How can a small helical protein grip a surface where oily side chains are interspersed with polar and charged ones? Covering nonpolar groups releases ordered water, but a covered polar group needs a new hydrogen-bond partner, and every side chain has to fit. That is the problem posed by this largely helical site on Glutathione S-transferase U20-like, a seed plant protein, approached here with a 76-residue minibinder.

Target sequence: IDASGSLTWRVKGEAQVAAKNEFITQLKLLEDELAENPFFGGETFGYMDVVFVSFASWFYAYEKSANFSIEEECPRLTAWKKRCMERESVSKNIPEPEKIYEYLCSIKRNWNME

Starting binder: SSLDDILIQFLESSDFSEDAVEEIKKLIKIIDSGSSDEEEKDKALEKFLKILEKQLESNGGGNIPQIILSIILKFL

Predicted complex (target, then binder):
């Protein structure tokens, strides 16, 4: 199954709950891949951390759309995100979480017009 | 490495233009270099993040995170 974070914000009701639960399962698998390392690059920040932190910038929007907490479900992944954000080149270049949520809402409005 | 293969699959499956894919590959080499030039790495990181952000906006925002997760899970 390819259920993903995009389904948590694209659907509503019982389908959204199912998409949320599948997304949480996938996040836990990602968290397990981090294992005991501080970064996906191992002991140091690498390019896979760049890719995943851009994905993690959407965490707030997903949480708000489906009313759950990634910090509660995946505390090690949340700690990893905070470590990445300590790098100024990351924190300066990640959009504000609320702006990402507003962008998500605008996308949902466009789909409803279809 | 296996992580390099994951990234290549992500780029091929994500509707990035060929120009964007080539730029991302160049940026990755700078970021992963053994060099201690942190300014060059930070500039490359910034460009990489901007390319990813632009792609998310172009594709309606939802497909890139899904694609990343499915690629990661394929190699876990």
């Amino acid at each position: 199954i390819d259920a993903s974070g995009s389904l948590t914000w694209r659907v509503k009701g019982e389908a959204q709950v199912a998409a949320k639960n599948e997304f949480i399962t996938q996040l836990k698998l990602l968290e397990d891949e981090l294992a005991e390392n501080p970064f996906f690059g191992g002991e140091t920040f690498g390019y896979m951390d760049v890719v995943f932190v851009s994905f993690a910038s959407w965490f707030y929007a997903y949480e708000k759309s489906a009313n759950f907490s990634i910090e509660e479900e995946c505390p090690r992944l949340t700690a990893w995100k905070k470590r990445c954000m300590e790098r100024e080149s990351v924190s300066k270049n990640i959009p504000e979480p609320e702006k990402i949520y507003e962008y998500l809402c605008s996308i949902k409005r466009n789909w409803n017009m279809e | 490495s296996s992580l390099d293969d994951i990234l290549i699959q992500f780029l091929e499956s994500s509707d990035f233009s060929e120009d964007a894919v080539e730029e991302i590959k160049k940026l990755i080499k700078i970021i992963d270099s053994g060099s201690s030039d942190e300014e060059e790495k930070d500039k490359a990181l910034e460009k990489f993040l901007k390319i990813l952000e632009k792609q998310l906006e172009s594709n309606g925002g939802g497909n890139i995170p899904q694609i990343i997760l499915s690629i990661i899970l394929k190699f876990l």

All the structures and binding outcomes below are computed, not measured. Each candidate is compared with the working design, the best so far, and every mutation is in the binder.

## Candidate 1

What happens on changing S to Q at position 58, in helix 3?

Prediction: Computed binding is about the same, so the working design stays. S58 has no consistent contact with the target. The candidate cannot be placed with confidence, which leaves the role of the longer glutamine unknown.

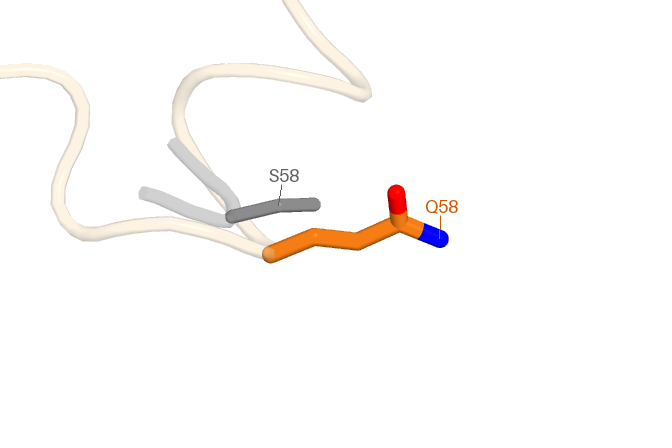
S to Q at position 58, overlaid on the earlier pose, with the old side chain gray and the new one orange; target residues, blue in close-ups, are too distant to appear. Throughout, dashed lines are the polar contacts of just the one model drawn; the text counts only contacts that most of the models share.

## Candidate 2

What does L to Q at position 76, the binder's last residue, do?

Prediction: Predicted binding is stronger, and this becomes the working design. Leucine lies against target L29, L30 and E33, whereas the polar glutamine only grazes E33. The binder settles differently: its L49 gains target S54 and its L52 gains V50 and V51, while helix 4 gives up some packing. The benefit may come from this repositioning more than from the glutamine's own contact.

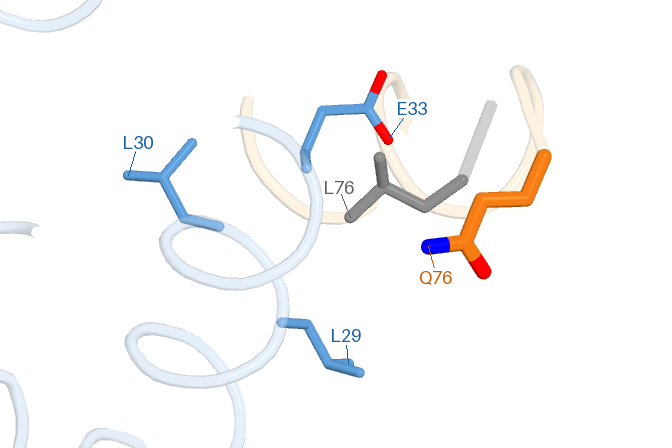
L to Q at position 76, with target L29, L30 and E33.

## Candidate 3

How does F to W at position 48, in helix 3, fare?

Prediction: It is strongly disfavored by the calculation and is dropped. F48 rests on a hydrophobic patch formed by target Y47, V50 and V51. With tryptophan, no reliable binding arrangement emerges. The larger double ring may not fit, though there is no trustworthy structure to confirm that.

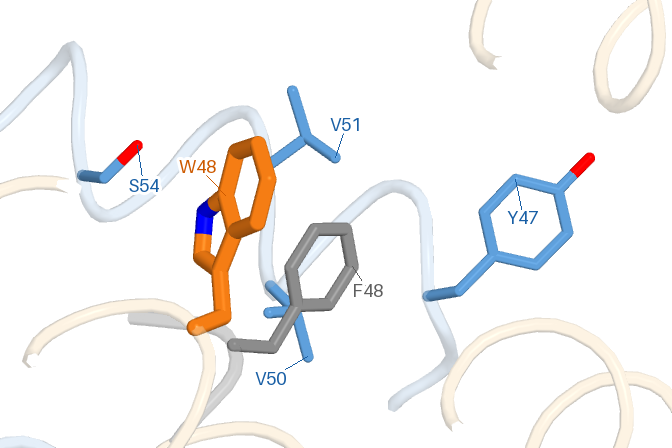
F to W at position 48, with target Y47, V50, V51 and S54.

## Candidate 4

What follows from Q to D at position 66, in helix 4?

Prediction: The mutation is predicted to be harmless, but is not kept. Glutamine only brushes target A3, while aspartate hydrogen-bonds to target S4 and S6. Serine hydroxyls suit a carboxylate, but so does water, so the new bonds may merely replace those lost to solvent.

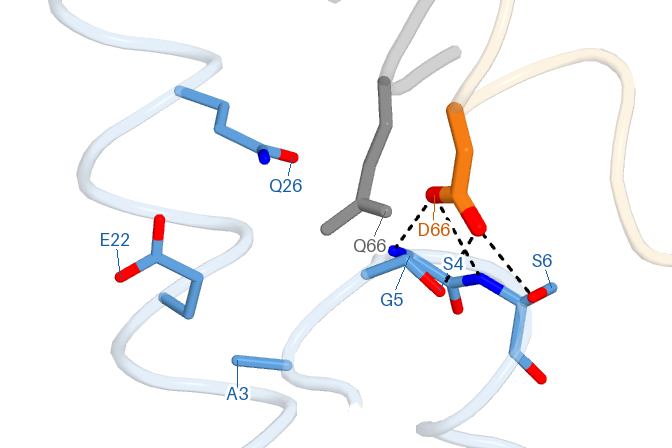
Q to D at position 66, with target A3, S4, G5, S6, E22 and Q26.

## Candidate 5

What about L to F at position 49, in helix 3?

Prediction: Computed binding goes down, and leucine stays. L49 sits among target V50, S54, N93 and I94. Phenylalanine gives up S54 and reaches V53 and V90, but binder E53 loses its contacts with target S54 and S57, and binder L69 leaves Q26. The rigid ring may improve its own packing at the expense of other positions.

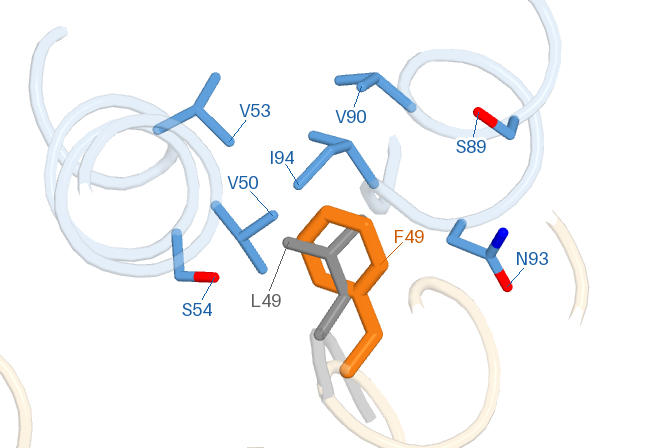
L to F at position 49, with target V50, V53, S54, S89, V90, N93 and I94.

## Candidate 6

What comes of combining L to M at position 7, P to D at position 65 and I to F at position 72?

Prediction: Predicted binding is essentially unchanged, and none is adopted. In helix 1, M7 adds target M48 to the leucine's partners, Y47 and V51. In helix 4, D65 trades proline's contact with target F23 for a hydrogen bond to the S6 backbone, and F72 stays on target L30. Binder D4 and G61 lose backbone hydrogen bonds, so gains and losses may cancel.

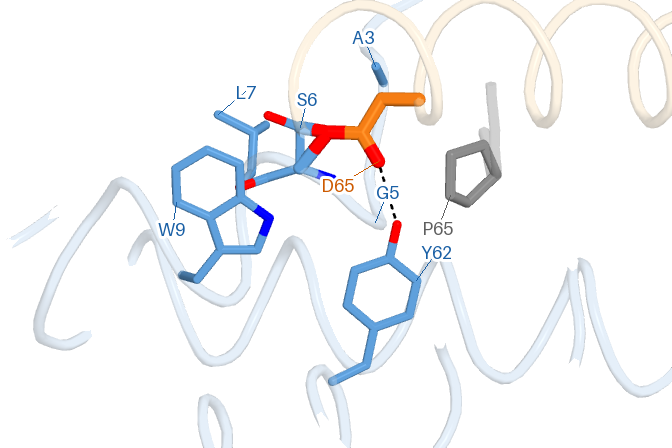
P to D at position 65, the old binder overlaid on the new pose, with target A3, G5, S6, L7, W9 and Y62.

## Candidate 7

How does the binder respond to L to Y at position 3, G to V at position 61 and P to Q at position 65?

Prediction: The set is favored by the calculation, and all three are carried forward. Near the binder's N-terminus, Y3 keeps target M48, adds Y47 and hydrogen-bonds to E33. In the loop before helix 4, V61 exchanges glycine's backbone bond to target Y62 for nonpolar contact with W58. Q65 leaves target F23 for A3, G5 and F55, and hydrogen-bonds to Y62 and the S6 backbone. Each is chemically plausible, but their contributions cannot be separated.

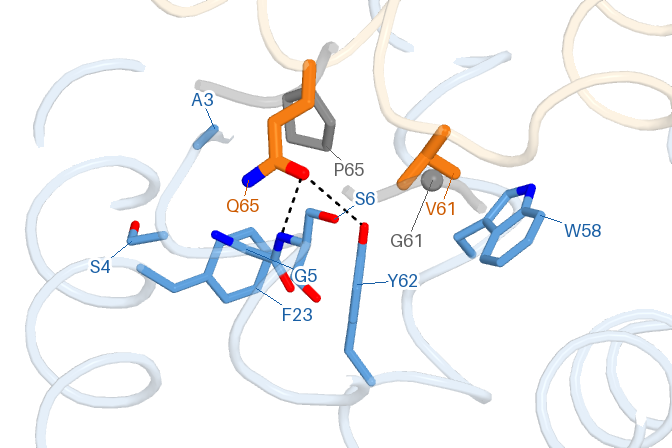
P to Q at position 65 and G to V at position 61, with target A3, S4, G5, S6, F23, W58 and Y62.

## Candidate 8

Does F to W at position 75, late in helix 4, matter?

Prediction: Computed binding hardly moves, so phenylalanine remains. F75 only skims target E33 in this model, and tryptophan finds no lasting partner. Extra aromatic surface presumably offers little unless it lies against the target.

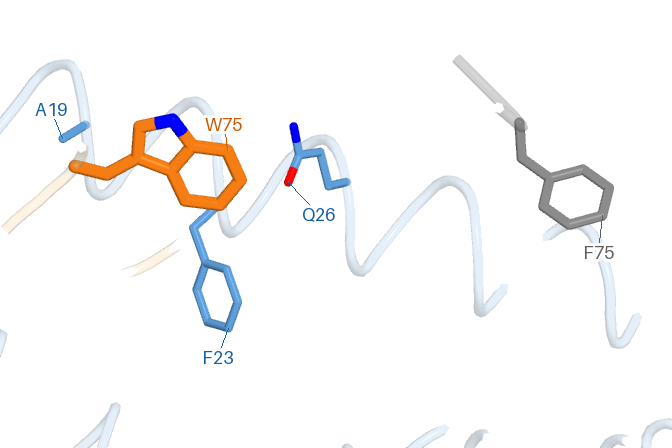
F to W at position 75, the old binder overlaid on the new pose, with target A19, F23 and Q26.

## Candidate 9

What is the effect of E to L at position 53, in helix 3?

Prediction: It is predicted to be helpful and joins the working design. Glutamate makes only glancing contact with target S54, S57, N93, I94 and P95, while leucine settles against S54, N93 and I94. A nonpolar side chain probably suits I94 better and avoids partly burying an unpaired charge. The gain comes despite binder L49 losing target N93 and binder Q65 losing A3.

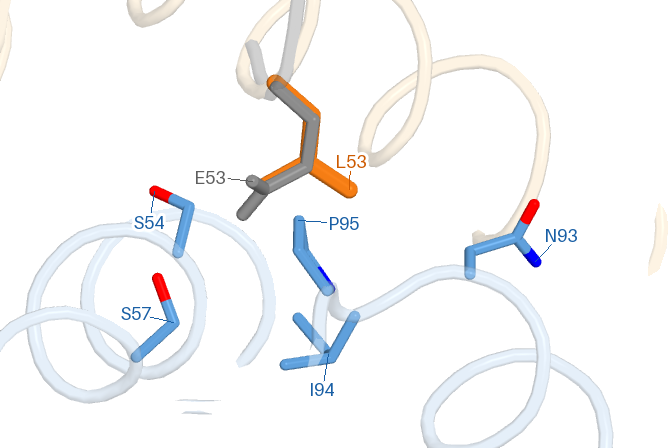
E to L at position 53, with target S54, S57, N93, I94 and P95.

## Candidate 10

What results from I to Y at position 28, E to Y at position 46 and I to L at position 64?

Prediction: Predicted binding is much weaker, and the set is discarded. Y28, in helix 2, still meets target Y47, and L64, in helix 4, still meets F55. In helix 3, Y46 touches target S89 and N93 but forfeits glutamate's salt bridge to K92 and hydrogen bond to N93. Binder D32 also loses target Y47. Lost charge pairing and crowding at position 28 are both possible causes.

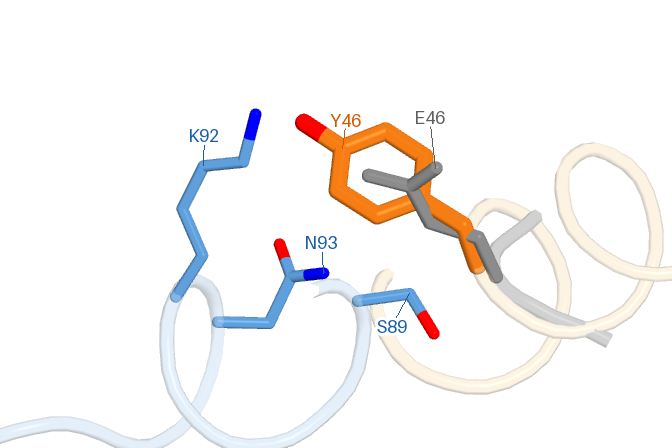
E to Y at position 46, with target S89, K92 and N93.

## Candidate 11

Where do F to L at position 48, L to V at position 49 and V to Y at position 61 lead?

Prediction: Computed binding goes down sharply, so the working design stands. L48 no longer reaches target V51, and V49 loses S54 and I94 while gaining N93. Y61 lies on target W58, as valine does. Binder D42 and E46 also lose hydrogen bonds. Shrinking two neighbors may loosen helix 3, although no single mutation can be blamed.

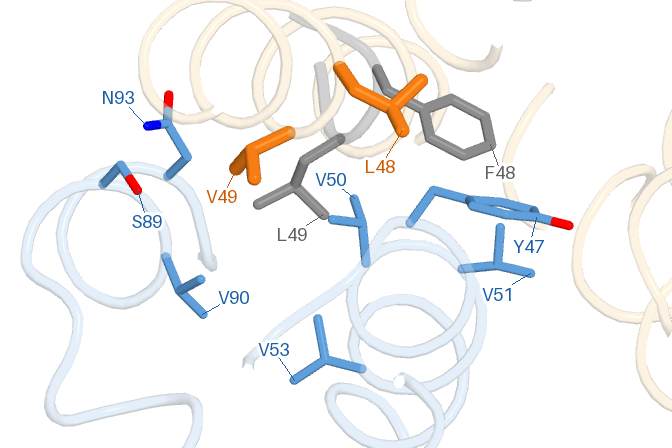
L to V at position 49 and F to L at position 48, with target Y47, V50, V51, V53, S89, V90 and N93.

## Candidate 12

How does I to A at position 28, in helix 2, turn out?

Prediction: Predicted binding is much stronger, and the alanine is kept. Both side chains touch target Y47. With alanine, binder Y3 gains packing against target E33 and F40, and binder L7 moves from V51 to M48, while binder L45 and I71 lose contacts. A methyl group may leave Y47 more room and let the binder seat better, which would also fit the result for the set containing Y28.

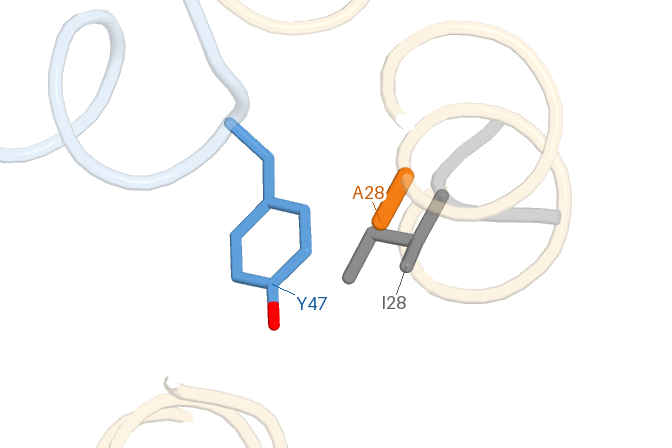
I to A at position 28, with target Y47.

## Candidate 13

What does L to V at position 56, in helix 3, bring?

Prediction: The calculation shows no clear preference, and leucine is retained. L56 rests on target S54, whereas the shorter valine has only a faint contact with W58. Binder E57 loses its backbone bond to target Y103, and binder Q65 loses W9. The contacts do not explain why these losses cost so little.

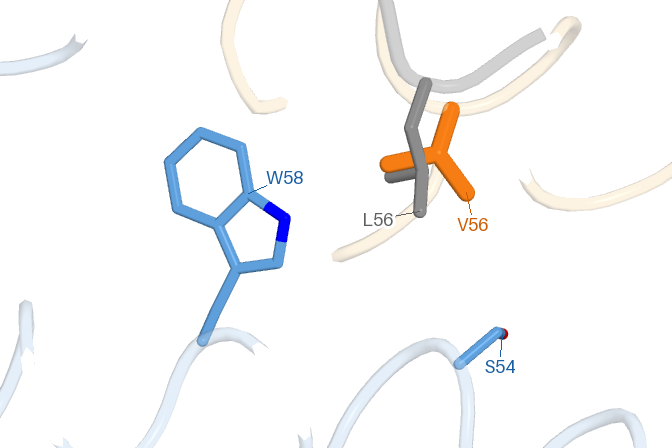
L to V at position 56, with target S54 and W58.

## Candidate 14

What happens with D to Y at position 4, L to M at position 56 and S to R at position 70?

Prediction: The combination is predicted to be harmful and is set aside. In helix 1, Y4 keeps the backbone bond to target Y47 but replaces aspartate's side-chain bond with packing. M56 moves from target S54 to W58, and position 70, in helix 4, stays clear of the target. Binder Y3, L7 and F10 lose nonpolar contacts, which tentatively points to position 4, though its effect is not isolated.

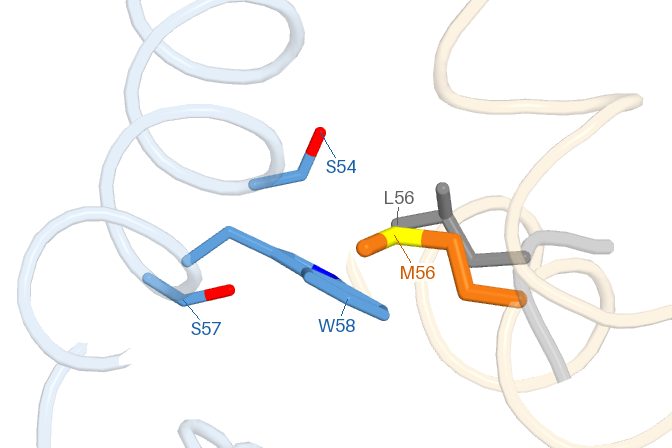
L to M at position 56, with target S54, S57 and W58.

## Candidate 15

What is the outcome of L to F at position 52, in helix 3?

Prediction: Computed binding falls steeply, and leucine stays. L52 fits against target V50, V51 and S54, and phenylalanine loses V50. Helix 4 gains contacts, but binder L7 and F10 lose target M48 and V51, and binder E57 loses its bond to Y103. The ring may act as a wedge, unsettling the rest of the interface.

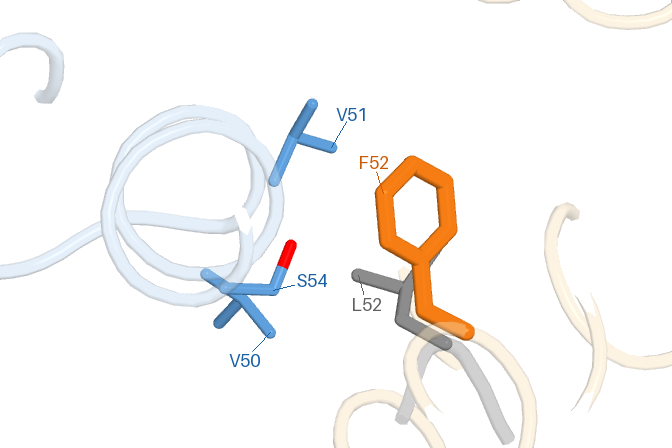
L to F at position 52, with target V50, V51 and S54.

## Candidate 16

How do Y to L at position 3, Q to L at position 65 and I to W at position 68 fare together?

Prediction: They are heavily disfavored by the calculation, and none is kept. L3 holds only target Y47, losing tyrosine's hydrogen bonds and wider packing. L65 touches target F52 and F55 but gives up W9, W58 and the bond to Y62. In helix 4, W68 adds target M48 to isoleucine's V51, F52 and F55. The binder repositions, and its D4 loses its bonds to target Y47. Lost polar anchors, added bulk or both could be responsible.

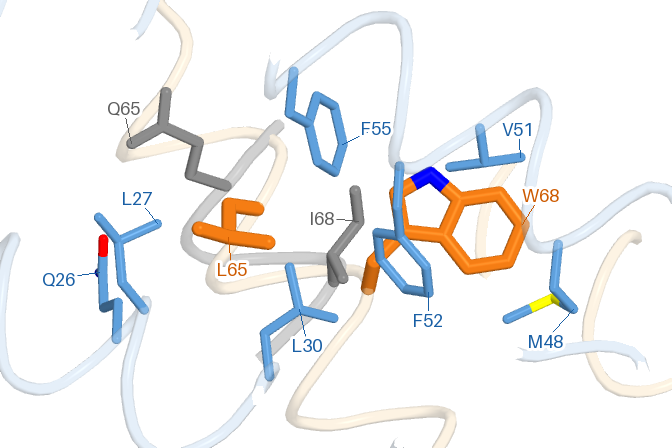
Q to L at position 65 and I to W at position 68, the old binder overlaid on the new pose, with target Q26, L27, L30, M48, V51, F52 and F55.

## Candidate 17

What does K to Q at position 50, in helix 3, change?

Prediction: Predicted binding stays level, and lysine remains. Both side chains lie against target N93, and glutamine adds a hydrogen bond to it. Pairing two amides may gain little over leaving them hydrated.

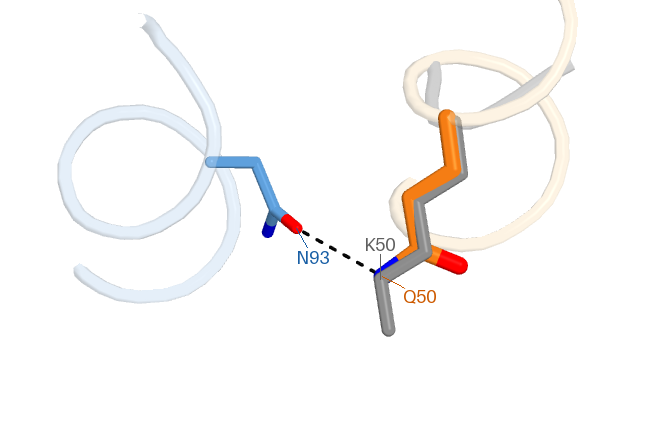
K to Q at position 50, with target N93.

## What does this target want from a binder?

The best design overall is candidate 12: SSYDDILIQFLESSDFSEDAVEEIKKLAKIIDSGSSDEEEKDKALEKFLKILLKQLESNGVGNIQQIILSIILKFQ

It carries Y3, A28, L53, V61, Q65 and Q76. Its predicted binding is much stronger than that of the starting binder, and its interface is modelled with confidence.

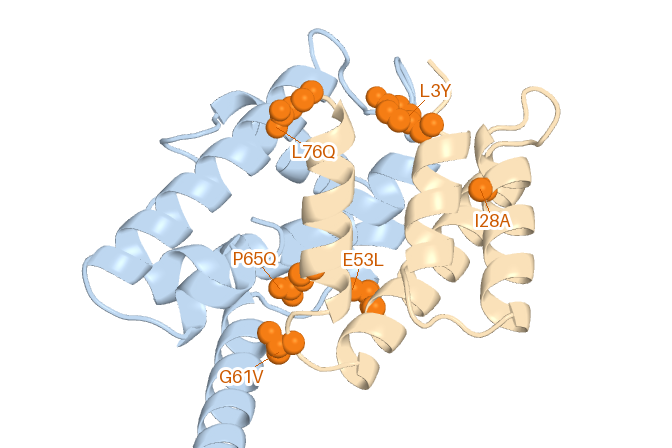
The whole final complex, with the target pale blue, the binder pale orange and side chains that differ from the start as orange spheres.

The predictions favor a closely fitted nonpolar core along helix 3. Binder F48 and leucines at 49, 52 and 53 cover the target around V50, V51, S54 and I94, while binder I68, L69 and I72 cover F52, F55 and nearby residues. Beside target Y47, a small side chain is favored at binder position 28.

Around this core, the favored design makes specific polar contacts: binder Y3 to target E33, D4 to Y47, D42 to R87, E46 to K92 and Q65 to Y62. Binder V61 adds nonpolar contact with target W58. Evidence for these comes only from modelled contacts and grouped mutations, so it is less certain. At binder position 76, glutamine is favored over leucine.

The calculations argue against enlarging binder positions 48, 49 or 52, and more tentatively against shrinking 48 and 49 together or replacing the polar anchors with hydrophobic side chains. Extra hydrogen bonds at positions 50 and 66 bring no clear predicted gain.